Researcher: The target is a bacterial HTH hxlR-type domain-containing protein, with this sequence: MAAAFAAVGGKWKLTILYWLAHGETHFAGLRRRVDPITAKVLAEQLRELEADGLVHRDETGPVPAPVFYGLTDYGLTALPLVESVRVWGEAHLEHTGAEQACEAPRGCAHAVA

The starting binder is: SLSLAELKRIAEDIMLKIFEQVYRDTSDPNEIVYQMRQHADEELKKMNRLEQRILRRAHRALVRKLLRDVDAAENQ

Computed backbone of the complex, before any changes:
């Protein structure tokens, strides 16, 4: 439990892994998908994921040449966990949203179904 | 041709790409501004005059926003 939390825990890391698996390879694209993460925090999170061997970073040349992110082979082994968290989170929203009025802007389309 | 919104998105993508690379080397706001300007000038050389004008406007706005993010973190 503690090791899993240390590697992929927190507010952002599982969501970052999700979008990398779904085809985002650029920092700007990830920043848009993992909203409202700041650019500073995203850079730090990616550096931590890289250090843990879950994500690779490929430079194509000197600054400002493109940089690409992706999941390592080891990073791919975390995807069942990402999916389990996503599925449980959707079920949790439905559970809590059953008591909420449909007028709640962000939760209405997902919580009340 | 590209819309204004698309040109602004392209400018943001370029600046975020540069920020990611600069921020790996330094967290000093003054050095970030300096390095981002230098690398943005390299990208501008590849563009036509209209794109250059839009990128210059976007650069100033984005640097201001990124500096607010960096300053907020340092003051905490």
């Amino acid at each position: 439990m503690a090791a899993a939390f240390a590697a992929v825990g927190g507010k952002w890391k599982l969501t970052i892994l999700y979008w990398l698996a779904h085809g985002e390879t650029h920092f700007a694209g990830l920043r848009r998908r993992v909203d409202p993460i700041t650019a500073k925090v995203l850079a730090e999170q990616l550096r931590e994921l890289e250090a843990d061997g879950l994500v690779h970073r490929d430079e194509t040349g000197p600054v400002p040449a493109p940089v690409f992110y992706g999941l390592t082979d080891y990073g791919l082994t975390a995807l069942p966990l990402v999916e389990s968290v996503r599925v449980w989170g959707e079920a949790h929203l439905e559970h809590t949203g059953a008591e909420q009025a449909c007028e709640a802007p962000r939760g209405c389309a997902h919580a009340v179904a | 041709s590209l819309s204004l919104a698309e040109l602004k998105r392209i400018a943001e993508d370029i600046m975020l790409k540069i920020f990611e690379q600069v921020y790996r080397d330094t967290s000093d706001p003054n050095e970030i501004v300096y390095q981002m300007r230098q690398h943005a000038d390299e990208e501008l050389k590849k563009m036509n005059r209209l794109e250059q004008r839009i990128l210059r406007r976007a650069h100033r706005a984005l640097v201001r926003k990124l500096l607010r993010d960096v300053d907020a973190a340092e003051n905490q």

Modeller: All the structures and outcomes we discuss are computed, not measured.

Researcher: What do the binder substitutions R9K and E42I do?

Modeller: They are predicted to be tolerated, ranking about level with the start, which we keep. Lys9, on helix 1, preserves a positive charge near the target's Arg32, so any repulsion probably remains. On helix 2, Ile42 rests against target Pro64, which Glu42 only grazes, without evident benefit.

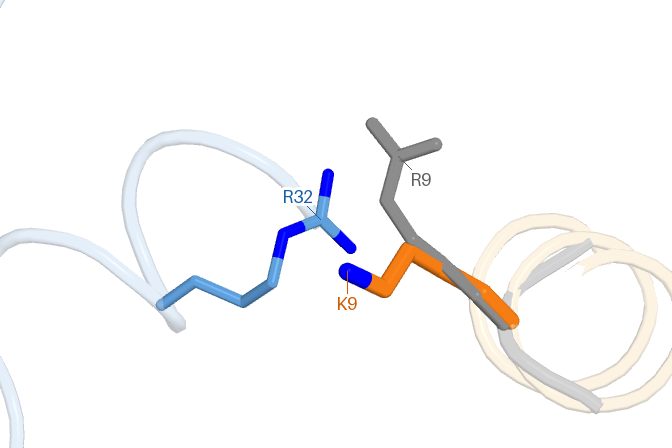
R9K is shown near target Arg32, with the old side chain gray, the new one orange and the target's residues blue. Only one of the repeated predictions is pictured each time, with dashes for its possible hydrogen bonds; the text goes by what most predictions agree on, which may be fewer bonds.

Researcher: What about F19Y with E20D?

Modeller: That ranks far lower. On helix 1, Phe19 lies against target Ala39 and Lys40, while Glu20 forms a salt bridge with target Arg57 and a hydrogen bond with target Tyr69. The variant cannot be placed reliably. Aspartate may be too short, or the added hydroxyl may not fit.

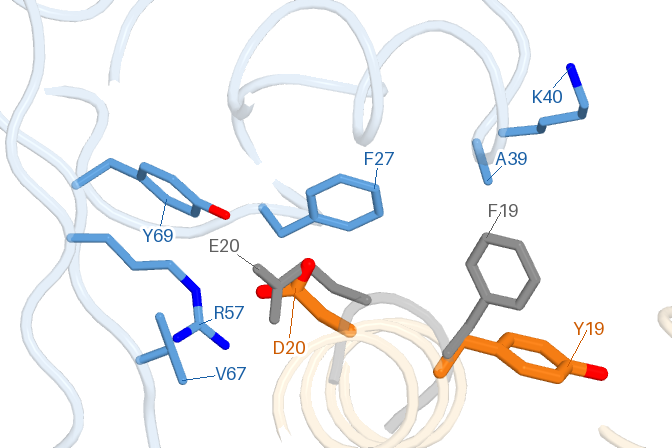
F19Y and E20D are overlaid on the earlier pose, near target Ala39, Lys40, Arg57 and Tyr69.

Researcher: And Y23Q with E42R?

Modeller: The pair is predicted to be very damaging, and its placement is uncertain. Glutamine removes the Tyr23 ring, which lies along target Lys40, Ala43 and Glu44 and hydrogen-bonds to that glutamate. Glu42 has little contact to lose, but Arg42 could also contribute.

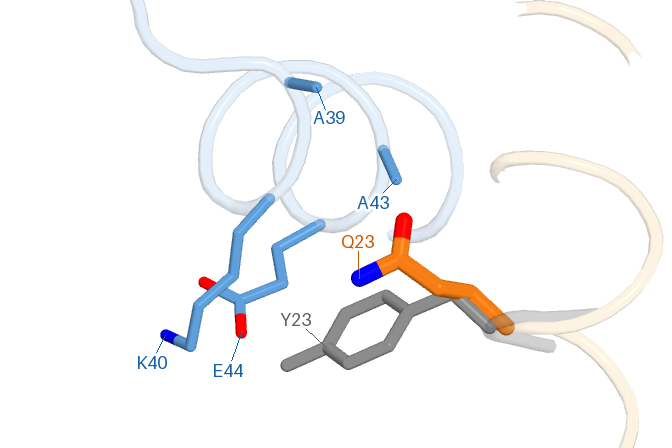
Y23Q is overlaid on the earlier pose, beside target Lys40, Ala43 and Glu44.

Researcher: How do F19W and E20W fare?

Modeller: They score far below the start, with no dependable bound arrangement. Two bulky indoles may crowd the space Phe19 and Glu20 occupy, and the charge pairing with target Arg57 is gone.

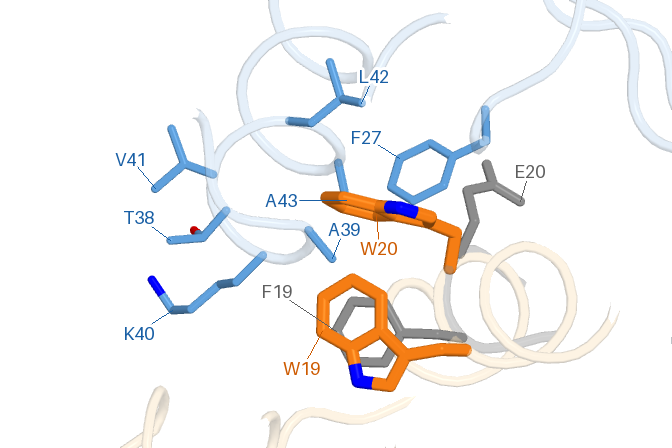
F19W and E20W are superimposed on the earlier pose, near target Phe27, Ala39 and Lys40.

Researcher: What happens with R9Q and H39F?

Modeller: They are expected to hurt greatly. Gln9 removes a like charge near target Arg32, and Phe39 replaces a helix 2 histidine touching target Val63. Both seem chemically reasonable, and with no trustworthy pose, the contacts don't explain the drop.

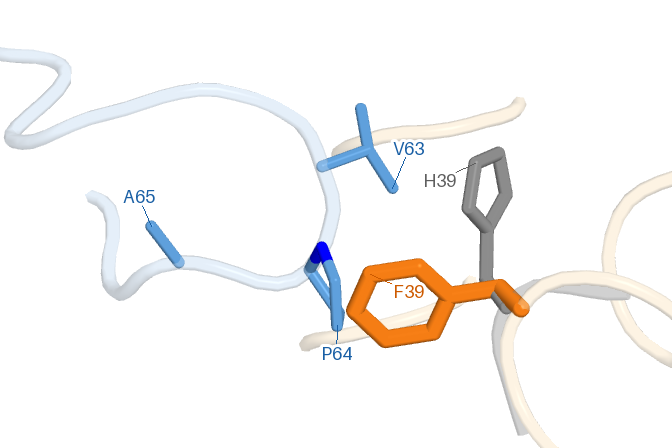
H39F is laid onto the earlier pose, beside target Val63, Pro64 and Ala65.

Researcher: And K17N alone?

Modeller: It ranks far higher and becomes the best design so far. Lys17, on helix 1, leans on Pro64 in a target loop and hydrogen-bonds to its backbone. Asn17 keeps the bond without the packing. A short, neutral amide may make that bond at less cost in flexibility.

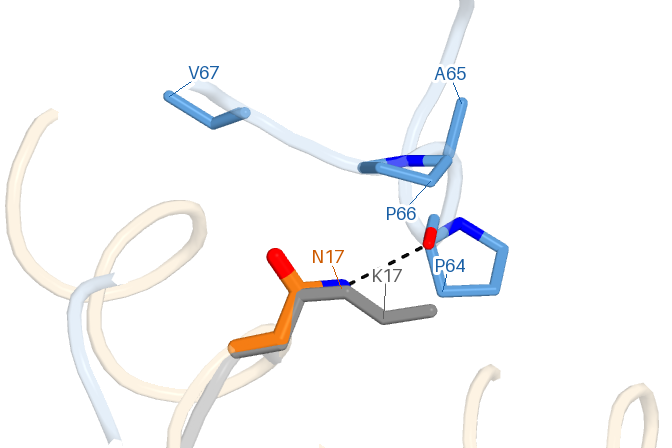
K17N is shown beside target Pro64, Ala65, Pro66 and Val67.

Researcher: What if F19M and E74N are added?

Modeller: The result scores far below the Asn17 design. Met19 keeps target Ala39 but loses Lys40, and binder Tyr23 loses its hold on target Glu44, though packing on the target's Pro64 loop increases. Position 74, on helix 3, makes no lasting contact either way, so I suspect the missing ring, although this trial doesn't isolate it.

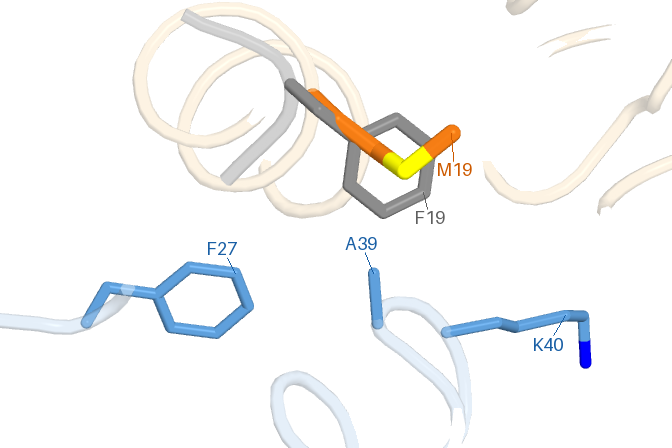
F19M is shown with target Phe27, Ala39 and Lys40.

Researcher: How does Y23H compare?

Modeller: It is predicted to be very damaging, leaving no convincing placement. Histidine is aromatic but shorter, and probably cannot both cover target Lys40 and Ala43 and reach Glu44 as tyrosine does.

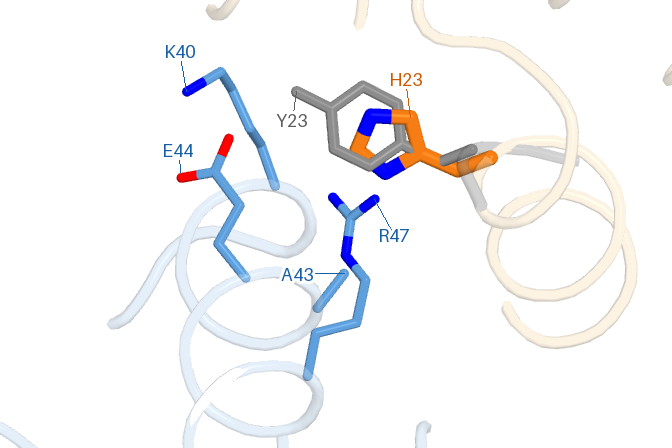
Y23H is overlaid on the earlier pose, near target Lys40, Ala43, Glu44 and Arg47.

Researcher: And Y23H together with A61K?

Modeller: That also ranks far lower, with the pose again unresolved. Ala61, on helix 3, has no consistent target contact, and lysine there does not make up for losing tyrosine.

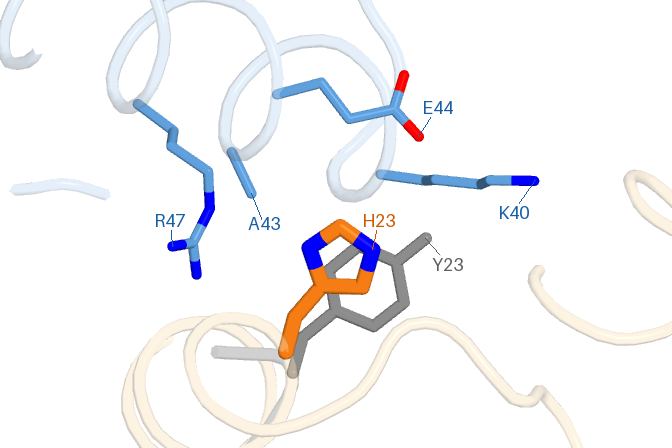
Y23H is shown with target Lys40, Ala43, Glu44 and Arg47.

Researcher: What do R24E and D69N do?

Modeller: They are expected to hurt badly, and the variant has no reliable placement. Binder Arg24 sits near the target's positive Arg47 and Arg57, but also pairs with its Glu50, so reversing the charge may trade one repulsion for another. Asn69 meanwhile neutralizes a helix 3 aspartate touching target Thr38. Either substitution could be responsible.

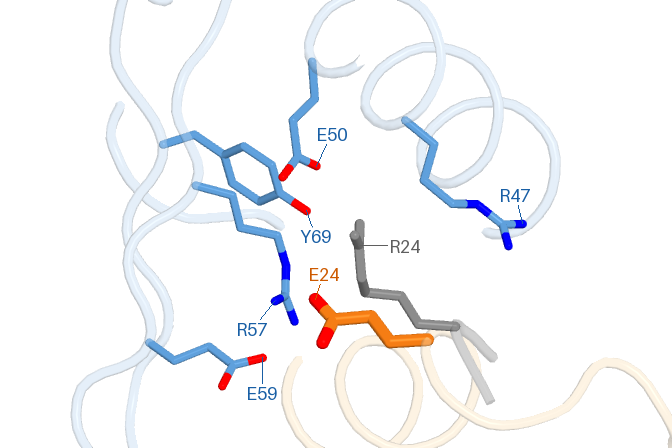
R24E is superimposed on the earlier pose, among target Arg47, Glu50 and Arg57.

Researcher: What about D13I with K65E?

Modeller: The pair is predicted to be highly advantageous, and both are carried forward. Ile13 still touches target Ala28 but gives up the salt bridge to Arg32. On helix 3, Glu65 replaces a like charge near target Arg31 with a salt bridge, rests against target Thr38 and hydrogen-bonds to the backbone of target Ala39. Those gains plausibly outweigh the lost bridge, and helix 1 also packs more against the target's Pro64 loop.

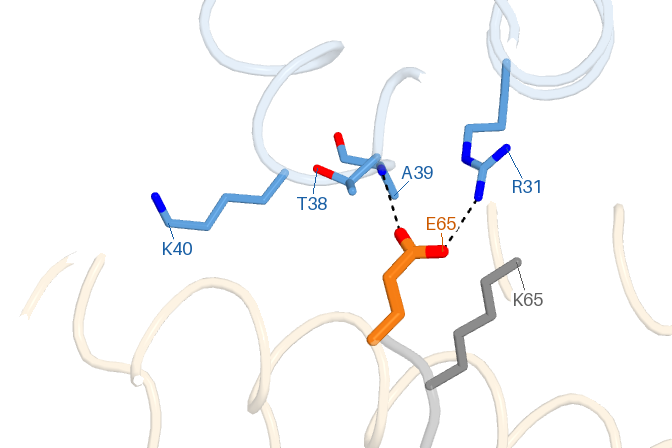
K65E is shown with target Arg31, Thr38, Ala39 and Lys40.

Researcher: And E20F with Y23D?

Modeller: They score far below the best design so far, with no clear bound position. Phe20 cannot reproduce glutamate's polar bonds to target Arg57 and Tyr69, while Asp23 removes the ring and may repel target Glu44.

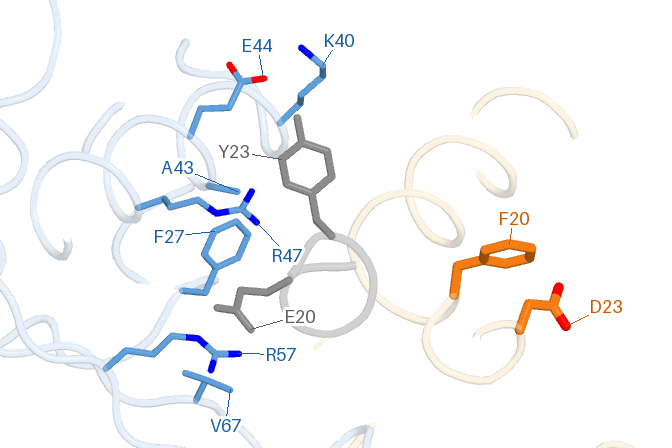
E20F and Y23D are laid onto the earlier pose, near target Phe27, Glu44 and Arg57.

Researcher: How about Y23E and D69T?

Modeller: That trial ranks far lower, and its geometry is uncertain. Glu23 would put an acid where tyrosine bonds to target Glu44. Thr69 may also miss the hydrogen bond that Asp69 now makes to target Thr38.

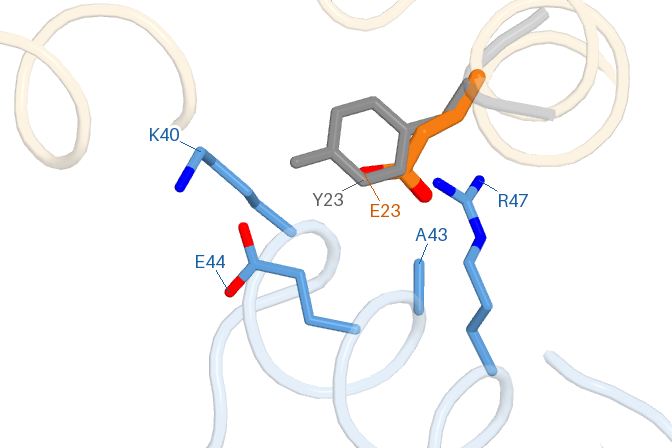
Y23E is overlaid on the earlier pose, beside target Lys40, Glu44 and Arg47.

Researcher: What comes of I13R with Y23L?

Modeller: They are expected to hurt, though less severely. Arg13 touches target Ala28 as isoleucine does. Leu23 retains a backbone hydrogen bond to target Arg47 but loses tyrosine's contacts with Lys40, Ala43 and Glu44, and binder Phe19 leaves target Phe27. Hydrophobicity alone seems insufficient at position 23.

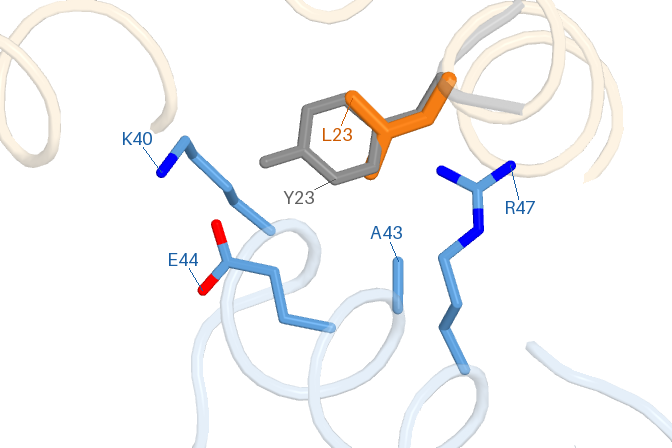
Y23L is shown near target Lys40, Ala43, Glu44 and Arg47.

Researcher: And E65P by itself?

Modeller: It is predicted to be very damaging. The glutamate's contacts with target Arg31, Thr38 and Ala39 vanish, as does the hydrogen bond from binder Asp69 to Thr38. This supports the value of Glu65, though proline may also distort helix 3.

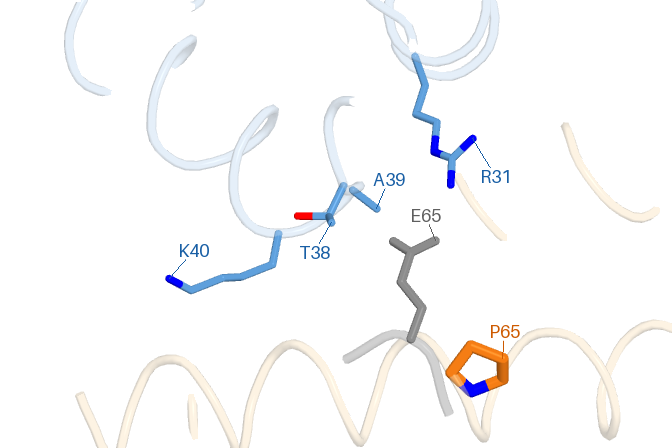
E65P is shown beside target Arg31, Thr38 and Ala39.

Researcher: What about E20A and D69L?

Modeller: They rank far lower, and no credible complex emerges. Ala20 cannot supply glutamate's bonds to target Arg57 and Tyr69, nor Leu69 aspartate's bond to target Thr38. Either loss could matter.

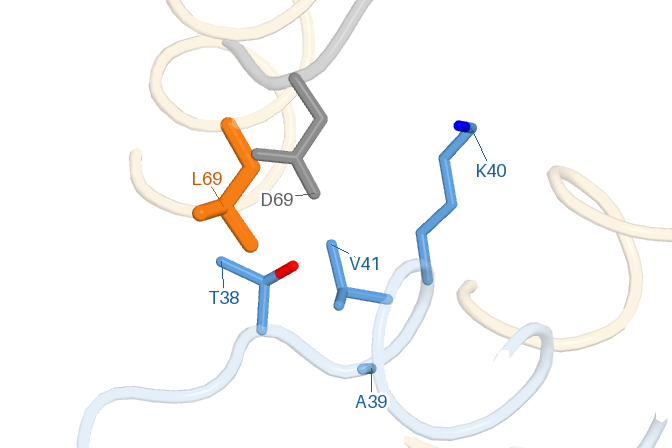
D69L is superimposed on the earlier pose, near target Thr38 and Lys40.

Researcher: How do I13D and L66Y fare?

Modeller: They score above the best design so far and replace it. Asp13 restores the salt bridge to target Arg32 while still touching Ala28. Tyr66, on helix 3, lies against target Lys40 as leucine does, perhaps offering a broader surface. Binder Tyr23 loses its backbone bond to target Arg47, and neither substitution can take sole credit.

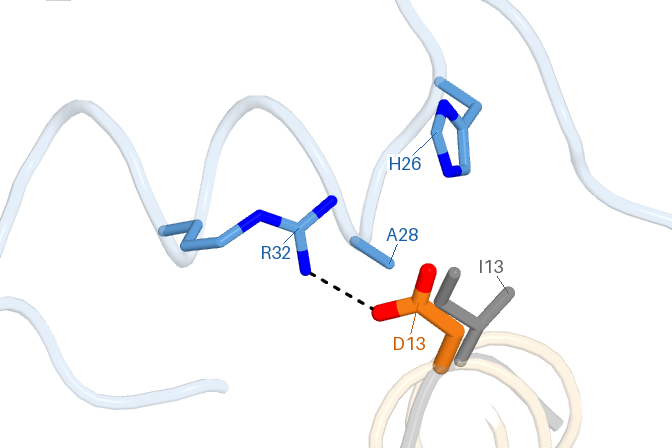
I13D is shown with target His26, Ala28 and Arg32.

Researcher: And E20W with V70A?

Modeller: They are expected to hurt greatly. Trp20 keeps contact with target Phe27 and Val67 and hydrogen-bonds to Tyr69, but loses the salt bridge to Arg57. Binder Arg24 also switches from target Glu50 to Glu59. Position 70 only brushes target Lys40 either way, so the change at 20 is the likelier cause.

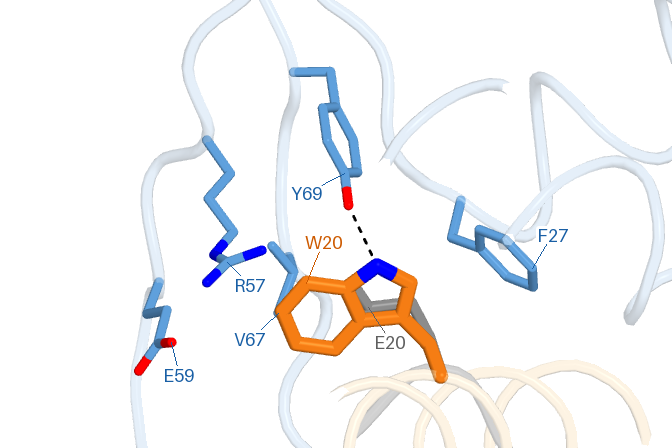
E20W is shown among target Phe27, Arg57, Glu59, Val67 and Tyr69.

Researcher: Which design is best overall?

Modeller: The one carrying K17N, K65E and L66Y, which ranks far higher than the start: SLSLAELKRIAEDIMLNIFEQVYRDTSDPNEIVYQMRQHADEELKKMNRLEQRILRRAHRALVREYLRDVDAAENQ

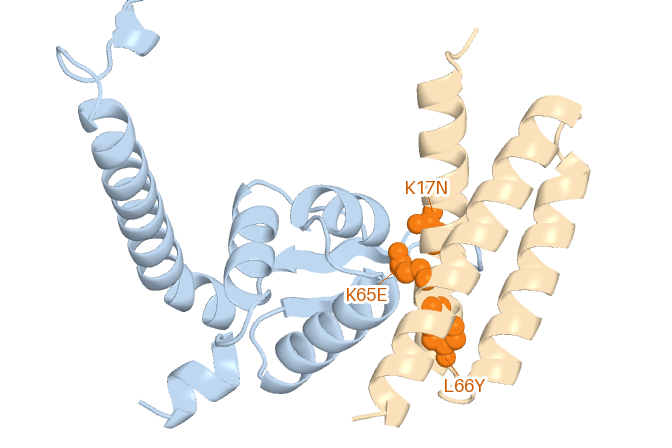
The final complex has the target in pale blue and the binder in pale orange, with side chains that differ from the start as orange spheres.

Researcher: What does this target want from a binder?

Modeller: On helix 1, the predictions favor a short amide at 17 for the target's Pro64 backbone, Phe19 and Tyr23 against the target helix bearing Lys40 and Glu44, and Glu20 reaching target Arg57 and Tyr69. On helix 3, they favor Glu65 facing target Arg31. Single substitutions support the choices at 17, 23 and 65. The rest depend on paired changes, as do Asp13 facing target Arg32, Arg24 facing Glu50, Tyr66 against Lys40 and Asp69 beside Thr38.

They disfavor replacing the rings at binder positions 19 and 23, shortening or neutralizing Glu20, reversing the charge at 24, or putting proline at 65. Overall, they favor acids matched to particular target arginines around a closely fitted aromatic patch.